# Substitutions in an antibody Fv against a DUF1508 protein

The surface this antibody Fv covers combines a helix, neighbouring strands and nearby loops of a DUF1508 domain-containing protein from Rhodospirillales. Hydrophobic side chains lie along the helix and strands, bordered by arginines and acidic residues.

Target sequence: MGVHDIMITEPHPCRRGFFRRIYARIQTSHTGDYWIWRQIDETGQPLTDAERSFESEDAALSDAVRSLNGQAVAI

Starting design: VH: EVQLVQSGAEVKKPGASVKVSCKASGYYFAVYITHWVRQAPGQGLEWIGGIQALLGRKVYRRKFQGRVTMTADTSTSTVYMELSSLRSEDTAVYYCARLPSFRSGNVWGQGTLVTVSS VL: DVQVTQSPSSLSASVGDRVTITCRSSQSLLLDGRKNYLSWYLHKPGKAPQLLIYEASNRASGVPDRFSGSGSGTDFTLTISSLQPEDFATYYCMQDFEYPYTFGQGTKVEIK

All structures and binding effects described here are computed predictions rather than measurements. Numbering is sequential along each chain and follows no antibody scheme.

At the start, heavy-chain loops CDR-H1 and CDR-H2 cover the target helix and adjacent strand, CDR-H3 rests on target Tyr23, and the light chain meets target Arg15, Arg20 and Arg21. Each trial modifies the best design so far, the incumbent, and is compared with it. Substitutions carry forward only when a variant becomes the incumbent.

## Trial 1: light-chain Asp32 to Phe and Tyr101 to Arg

Light-chain Asp32 forms a salt bridge with target Arg20, while light-chain Tyr101 grazes target Arg21 and Tyr23. With Phe and Arg in their places, predicted binding is reduced. The variant cannot be placed reliably, but removing an acid and adding a base plausibly suits this arginine-rich patch poorly.

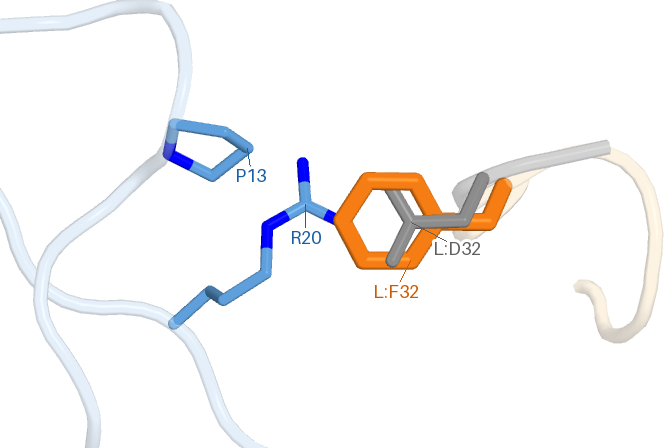
Light-chain Asp32 to Phe near target Pro13 and Arg20, with the old side chain gray, the new one orange and target residues blue. In every panel, a dashed line is a polar contact in that particular model; the text follows the consensus of the predictions, so the two can differ.

## Trial 2: heavy-chain Leu55 to Ile; light-chain Leu31 to Trp

Heavy-chain Leu55 rests against target Val65 and Asn69 on the helix, and light-chain Leu31 just reaches target Arg20 and Arg21. The predicted effect of the pair is negative. No dependable structure emerges to show whether isoleucine's branching or tryptophan's bulk is responsible.

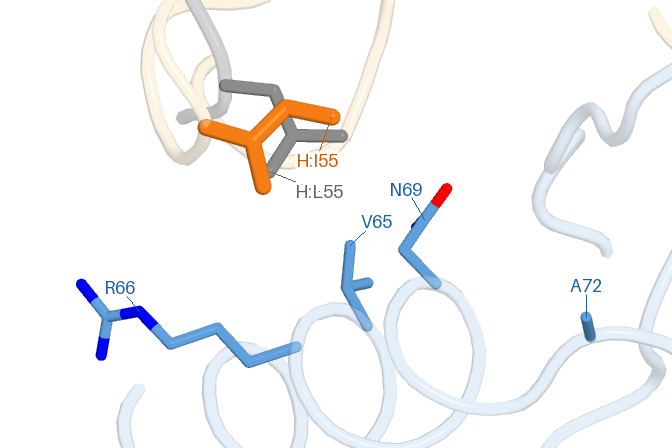
Heavy-chain Leu55 to Ile beside target Val65, Arg66 and Asn69.

## Trial 3: heavy-chain Tyr32 to Lys and Arg103 to Gly; light-chain Tyr99 to Ile

Heavy-chain Tyr32 hydrogen-bonds to target His4 and touches Ile6. Heavy-chain Arg103 lies against the like-charged target Arg25 and bonds to the target Glu42 backbone, while light-chain Tyr99 leans on target Arg21. Computed binding goes down. The geometry is uncertain, but lost packing may outweigh any relief of charge repulsion.

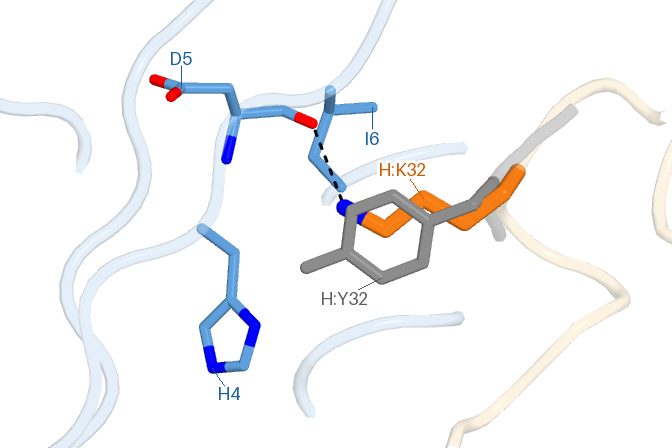
Heavy-chain Tyr32 to Lys near target His4, Asp5 and Ile6.

## Trial 4: heavy-chain Tyr32 to His, Ile33 to Asn and Pro100 to Tyr

These heavy-chain residues face the strands: Tyr32 meets target His4 and Ile6, Ile33 target Met7, and Pro100 target Tyr23. Replacing them is expected to reduce affinity. Without a trustworthy pose the cause stays open, although polar asparagine seems a poorer partner for methionine.

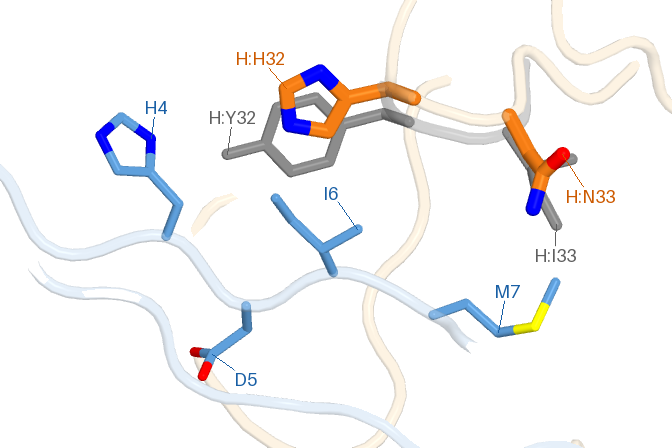
Heavy-chain Tyr32 to His and Ile33 to Asn, overlaid on the incumbent's pose near target His4, Ile6 and Met7.

## Trial 5: heavy-chain Tyr28 to His and Gln52 to Trp

Heavy-chain Tyr28 lies on target Asp58 and Leu61 and hydrogen-bonds to Ser62. Heavy-chain Gln52 only skims target Met7 and Val65. Predicted binding is greatly improved, and the variant becomes the incumbent.

Heavy-chain Trp52 spans target Met7, Val65, Asn69 and Ile75, while heavy-chain His28 keeps the bond to target Ser62 and adds one to the Asp58 backbone. Heavy-chain Ile33 now reaches target Ile75, and heavy-chain Arg57 target Ala72 and Val73, although contacts with target His4 and Ile6 fade. The broad indole ring probably fills a largely hydrophobic space between strand and helix, but neither substitution is tested alone.

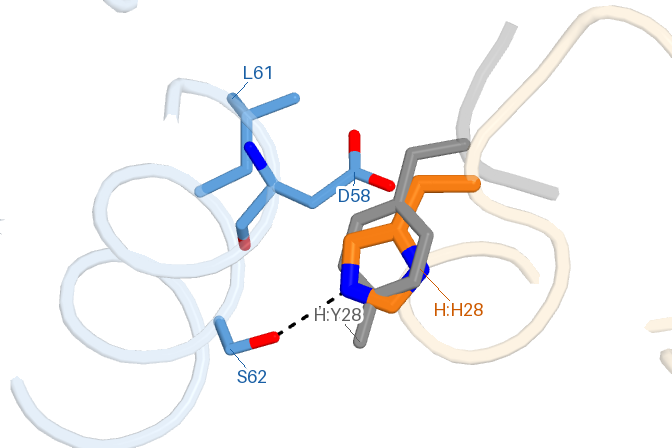
Heavy-chain Tyr28 to His beside target Asp58, Leu61 and Ser62.

## Trial 6: heavy-chain Arg57 to His and Phe102 to Met; light-chain Phe97 to Arg

Heavy-chain Arg57 holds the target's C-terminal tail, bonding to the Ala72 and Ala74 backbone and lying along Val73 and Ile75. Heavy-chain Phe102 covers target Asp5 and Tyr23, and the light-chain Phe97 backbone bonds to target Arg21. Computed binding drops sharply. Neither the histidine nor the new arginine maintains contact, and methionine retains only target Tyr23, suggesting losses at several sites.

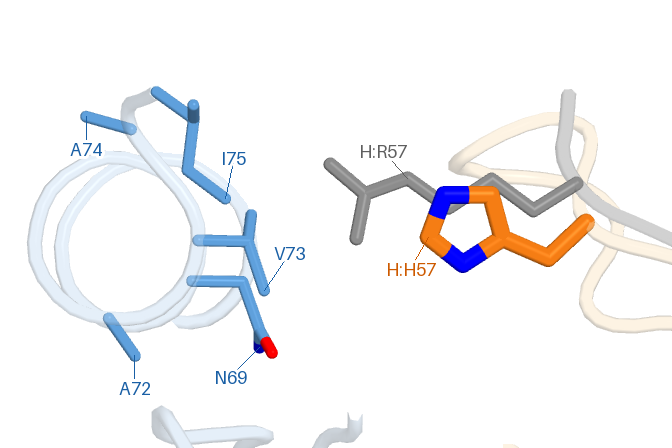
Heavy-chain Arg57 to His near target Ala72 through Ile75.

## Trial 7: heavy-chain Tyr32 to Thr and Arg103 to Asn; light-chain Tyr37 to Trp

Heavy-chain Tyr32 now only brushes target His4 and Asp5, and heavy-chain Arg103 adjoins target Arg25. Light-chain Tyr37 contacts target Arg21 and Tyr23, bonding to the former's backbone. The combination is predicted to be very damaging.

Threonine makes no lasting contact, asparagine meets target Asp5, and tryptophan keeps the packing without the hydrogen bond. Heavy-chain Ile33 and Trp52 also leave target Ile75. These losses may outweigh the new contacts elsewhere.

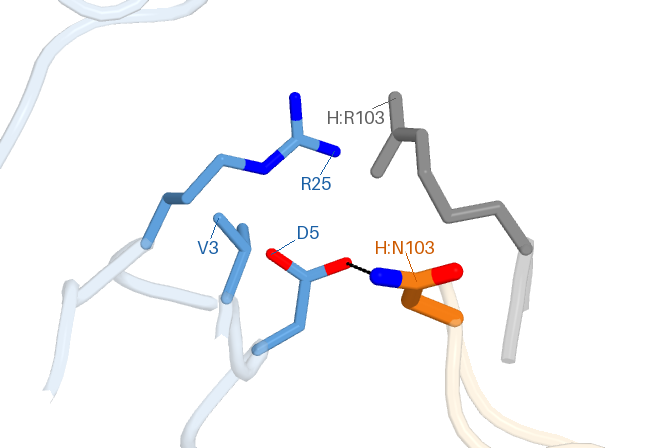
Heavy-chain Arg103 to Asn near target Val3, Asp5 and Arg25.

## Trial 8: heavy-chain Arg57 to Lys and Phe102 to Ile

Heavy-chain Arg57 bonds to the target's tail, and heavy-chain Phe102 sits on target Asp5 and Tyr23. Predicted binding is essentially unchanged, so the incumbent stays. Lysine gives up the backbone bonds but still lies along target Val73 and Ile75, and isoleucine keeps phenylalanine's partners. Packing apparently matters more here than those bonds or an aromatic ring.

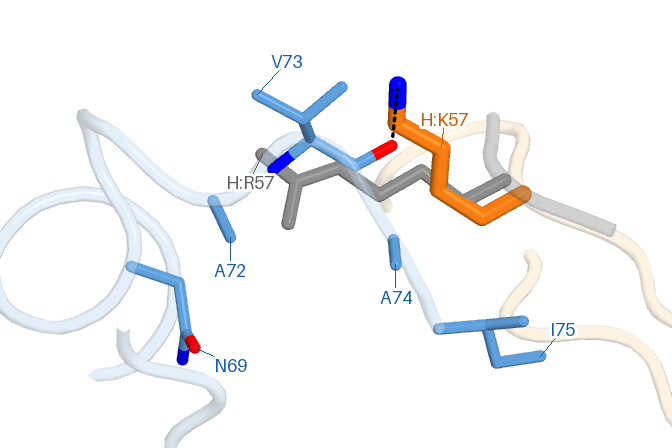
Heavy-chain Arg57 to Lys beside target Ala72 through Ile75.

## Trial 9: heavy-chain Tyr32 to Ala; light-chain Tyr99 to Phe

Heavy-chain Tyr32 has marginal contact with target His4 and Asp5, whereas light-chain Tyr99 presses against target Arg21 and Ile75. The predicted effect is strongly negative, with no reliable pose. The heavy-chain ring may support its loop, or the light-chain hydroxyl may matter; the contacts cannot decide.

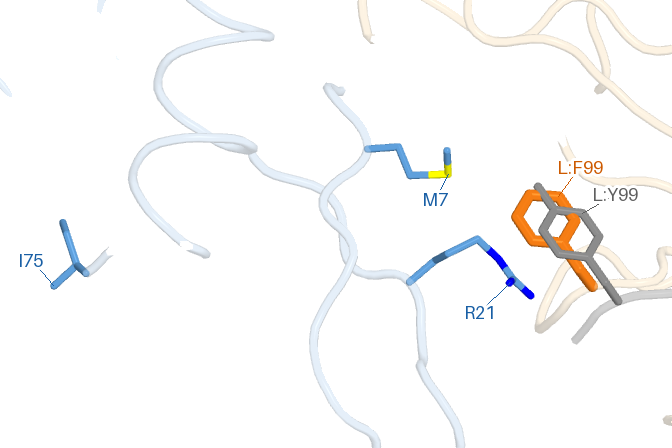
Light-chain Tyr99 to Phe among target Met7, Arg21 and Ile75.

## Trial 10: heavy-chain Leu54 to Ile and Arg103 to Gly; light-chain Tyr99 to Phe

Heavy-chain Leu54 covers target Ser62, Val65 and Arg66, heavy-chain Arg103 meets target Arg25, and light-chain Tyr99 touches target Arg21 and Ile75. Predicted binding is greatly reduced. On the target, isoleucine loses Val65, glycine Arg25 and phenylalanine Ile75, which heavy-chain Val59 also releases. Thinner hydrophobic coverage is a likely contributor.

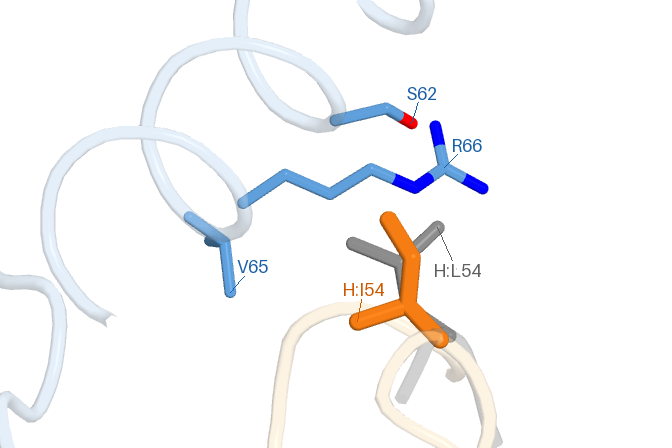
Heavy-chain Leu54 to Ile beside target Ser62, Val65 and Arg66.

## Trial 11: heavy-chain His28 to Arg and Val59 to Leu

Heavy-chain His28 bonds to target Asp58 and Ser62, and heavy-chain Val59 touches target Ile75. The substitutions are expected to reduce affinity substantially. The bound arrangement is uncertain, but either longer side chain could disturb a close fit, even though arginine complements aspartate in charge.

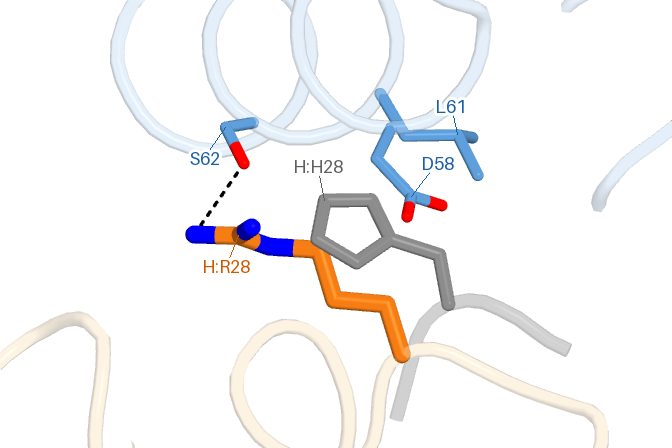
Heavy-chain His28 to Arg near target Asp58, Leu61 and Ser62.

## Trial 12: heavy-chain His28 to Tyr and Trp52 to Asn

Heavy-chain His28 bonds to the target helix, while heavy-chain Trp52 bridges target Met7, Val65, Asn69 and Ile75. Computed binding goes down steeply. The pose shifts: tyrosine recovers its original contacts, asparagine scarcely reaches target Ile8, and heavy-chain Ile33 loses target Met7 and Ile75. This suggests that tryptophan anchors the interface, though both positions again change together.

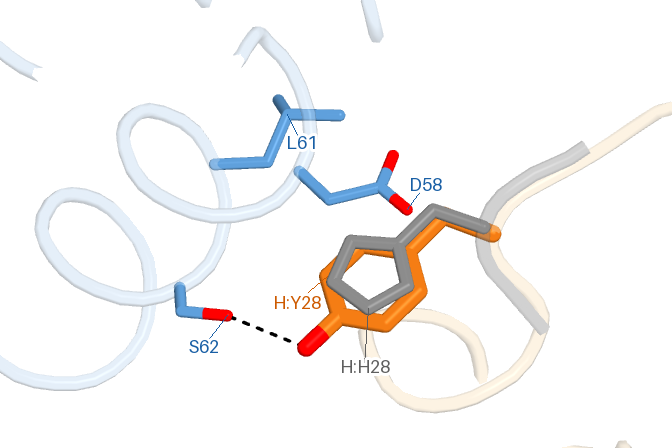
Heavy-chain His28 to Tyr beside target Asp58, Leu61 and Ser62.

## Trial 13: heavy-chain Ile33 to Val and Gly50 to Ser

Heavy-chain Ile33 contacts target Met7 and Ile75, and heavy-chain Gly50 is just within reach of the latter. Predicted binding is reduced. Valine retains only target Met7, serine makes no stable contact, and heavy-chain Trp52 loses target Ile75. Small changes in shape seem enough to loosen the target's tail.

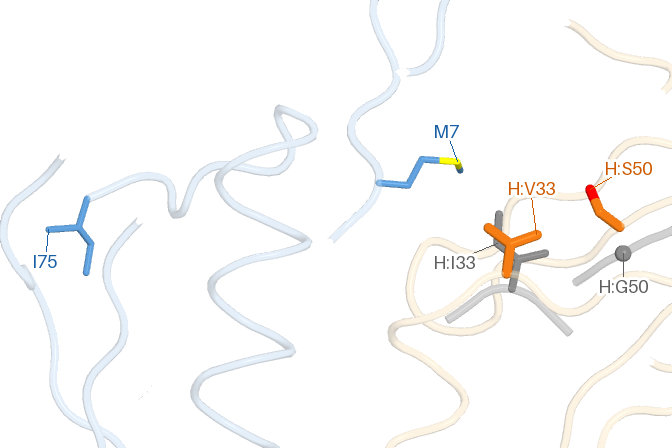
Heavy-chain Ile33 to Val and Gly50 to Ser near target Met7 and Ile75.

## Trial 14: heavy-chain Trp52 to Ser and Leu54 to Ile

Heavy-chain Trp52 and Leu54 meet over target Val65, with the tryptophan extending to target Met7 and Ile75. The predicted effect is strongly negative. No convincing placement emerges, but serine is probably too small and polar to replace the indole's packing.

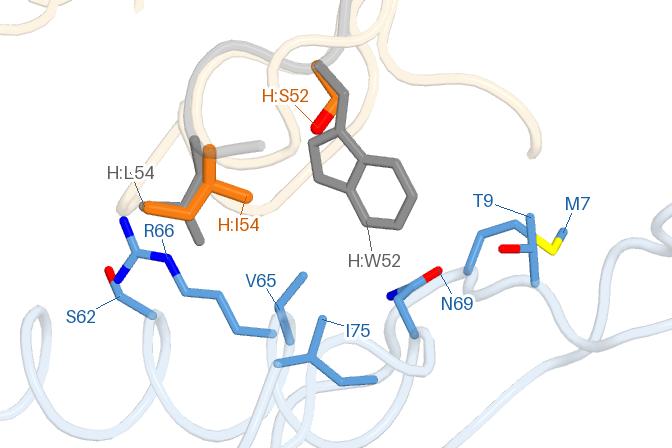
Heavy-chain Trp52 to Ser and Leu54 to Ile near target Met7, Val65 and Ile75.

## Trial 15: heavy-chain Arg57 to Lys; light-chain Tyr37 to Phe and Tyr99 to Lys

Heavy-chain Arg57 holds the target's tail, and both light-chain tyrosines contact target Arg21. The set is predicted to be severely damaging, and the pose is unresolved. Because trial 8 tolerates the heavy-chain lysine, suspicion falls on the light chain: Phe37 lacks a hydrogen-bonding hydroxyl, and Lys99 would bring positive charge near target Arg21.

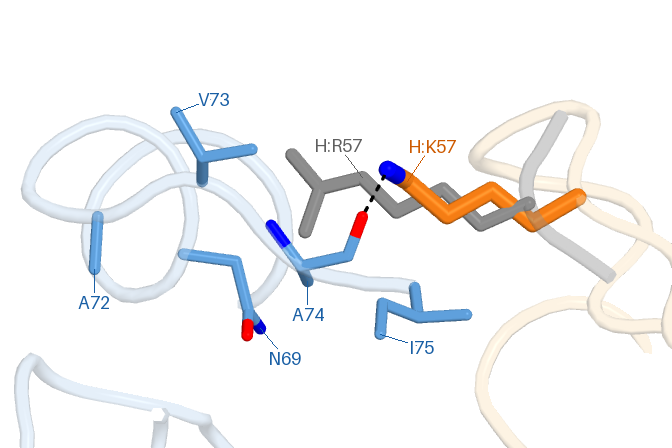
Heavy-chain Arg57 to Lys near target Asn69, Val73 and Ile75.

## Trial 16: heavy-chain Phe102 to Ile; light-chain Phe97 to Tyr and Glu98 to Asp

Heavy-chain Phe102 covers target Asp5 and Tyr23. The light-chain Phe97 backbone bonds to target Arg21, and light-chain Glu98 pairs with target Arg15. Computed binding goes up, making this variant the incumbent.

Isoleucine preserves the packing. Light-chain Tyr97 hydrogen-bonds to target Arg15, light-chain Asp98 forms a salt bridge with target Arg21, and both touch target Phe18. Light-chain Asp32 also gains a bond to target His12. Since the isoleucine appears in the neutral trial 8, the gain probably comes from the light-chain pair, whose added hydroxyl and shorter acid suit this basic patch.

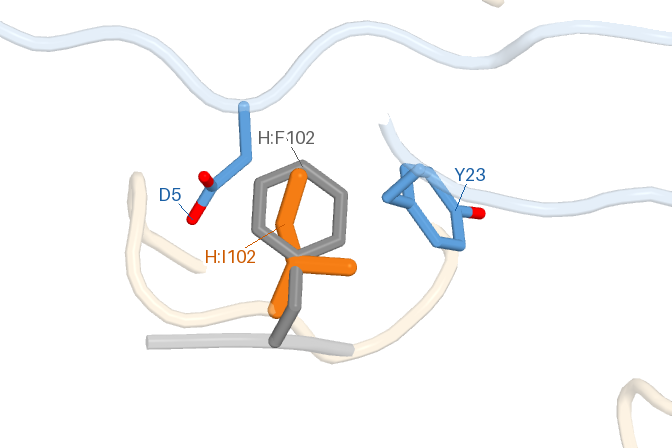
Heavy-chain Phe102 to Ile beside target Asp5 and Tyr23.

## Trial 17: heavy-chain Leu55 to Asp, Arg57 to His and Lys58 to Arg

In heavy-chain CDR-H2, Leu55 rests on target Val65 and Asn69, Arg57 follows the target's tail, and Lys58 grazes target Ile75. Predicted binding falls markedly. The structure is uncertain, but a carboxylate against valine is likely costly, and histidine may release the tail as in trial 6.

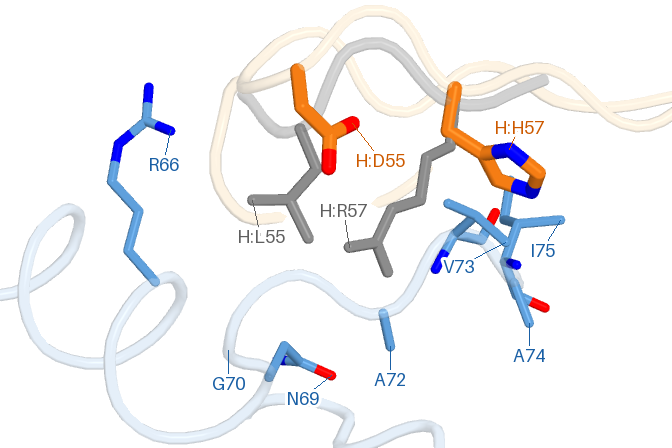
Heavy-chain Leu55 to Asp and Arg57 to His, overlaid on the incumbent's pose near target Arg66, Asn69 and Ile75.

## Trial 18: heavy-chain Gly56 to Asp, Arg57 to Lys and Pro100 to Gln

Heavy-chain Gly56 has no persistent target contact, heavy-chain Arg57 runs along target Ala72 through Ile75, and heavy-chain Pro100 touches target Tyr23. The combination is expected to enhance affinity and becomes the incumbent.

Aspartate stays clear of the target, and lysine keeps only target Ile75. Glutamine retains target Tyr23 and bonds to the target Asp5 backbone, which proline's side chain cannot do. The heavy-chain Ser101 backbone gains a bond to target Tyr23, and heavy-chain Arg103 no longer crowds target Arg25 with like charge, although heavy-chain Ile33 loses target Met7. A better-seated CDR-H3 is a plausible cause, but no substitution is isolated.

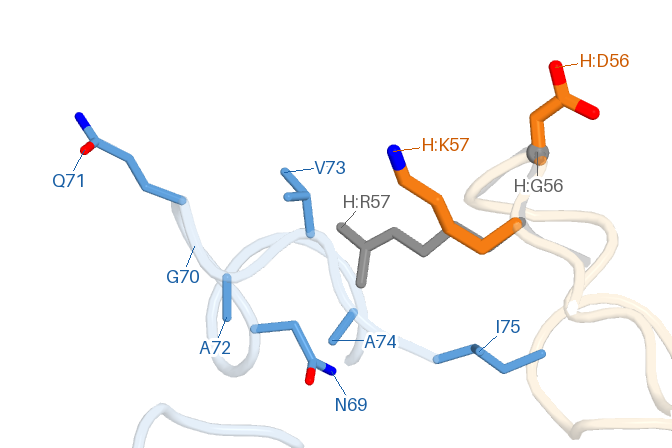
Heavy-chain Gly56 to Asp and Arg57 to Lys near target Asn69 through Ile75.

## The resulting design

The trial 18 variant is the best overall, with predicted binding greatly improved over the start. It carries heavy-chain Tyr28 to His, Gln52 to Trp, Gly56 to Asp, Arg57 to Lys, Pro100 to Gln and Phe102 to Ile, plus light-chain Phe97 to Tyr and Glu98 to Asp. Its interface is modelled with confidence.

Final design: VH: EVQLVQSGAEVKKPGASVKVSCKASGYHFAVYITHWVRQAPGQGLEWIGGIWALLDKKVYRRKFQGRVTMTADTSTSTVYMELSSLRSEDTAVYYCARLQSIRSGNVWGQGTLVTVSS VL: DVQVTQSPSSLSASVGDRVTITCRSSQSLLLDGRKNYLSWYLHKPGKAPQLLIYEASNRASGVPDRFSGSGSGTDFTLTISSLQPEDFATYYCMQDYDYPYTFGQGTKVEIK

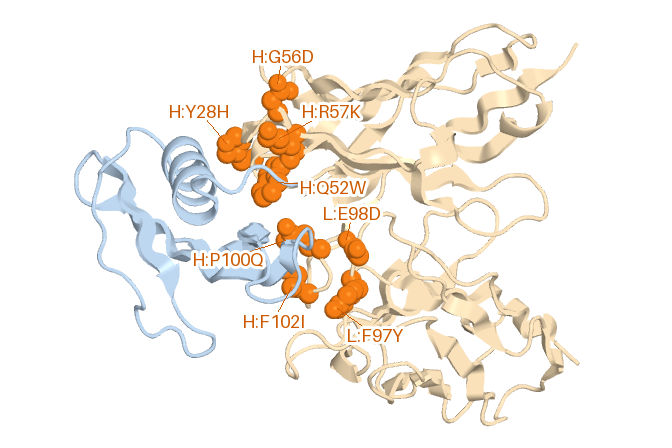
The final complex, with the target pale blue, the binder pale orange and side chains that differ from the start as orange spheres.

## What this target wants from a binder

The predictions favor hydrophobic coverage of target Met7, Val65 and Ile75, centred on a large aromatic, heavy-chain Trp52, and supported by heavy-chain Ile33, Leu54, Leu55 and Val59. They also favor a compact hydrogen-bonding histidine at heavy-chain position 28 and a long Arg or Lys at 57.

Over target Asp5 and Tyr23, heavy-chain position 102 accepts Phe or Ile, and heavy-chain Gln100 adds hydrogen bonding. The target's basic patch is best matched in these models by light-chain acids at 32 and 98 and tyrosines at 37, 97 and 99.

With the caution that every trial combines substitutions, the predictions argue against shrinking heavy-chain Trp52, placing histidine at heavy-chain position 57, replacing heavy-chain Tyr32 or light-chain Tyr99, adding positive charge near target Arg21, and loosening the packing around target Ile75.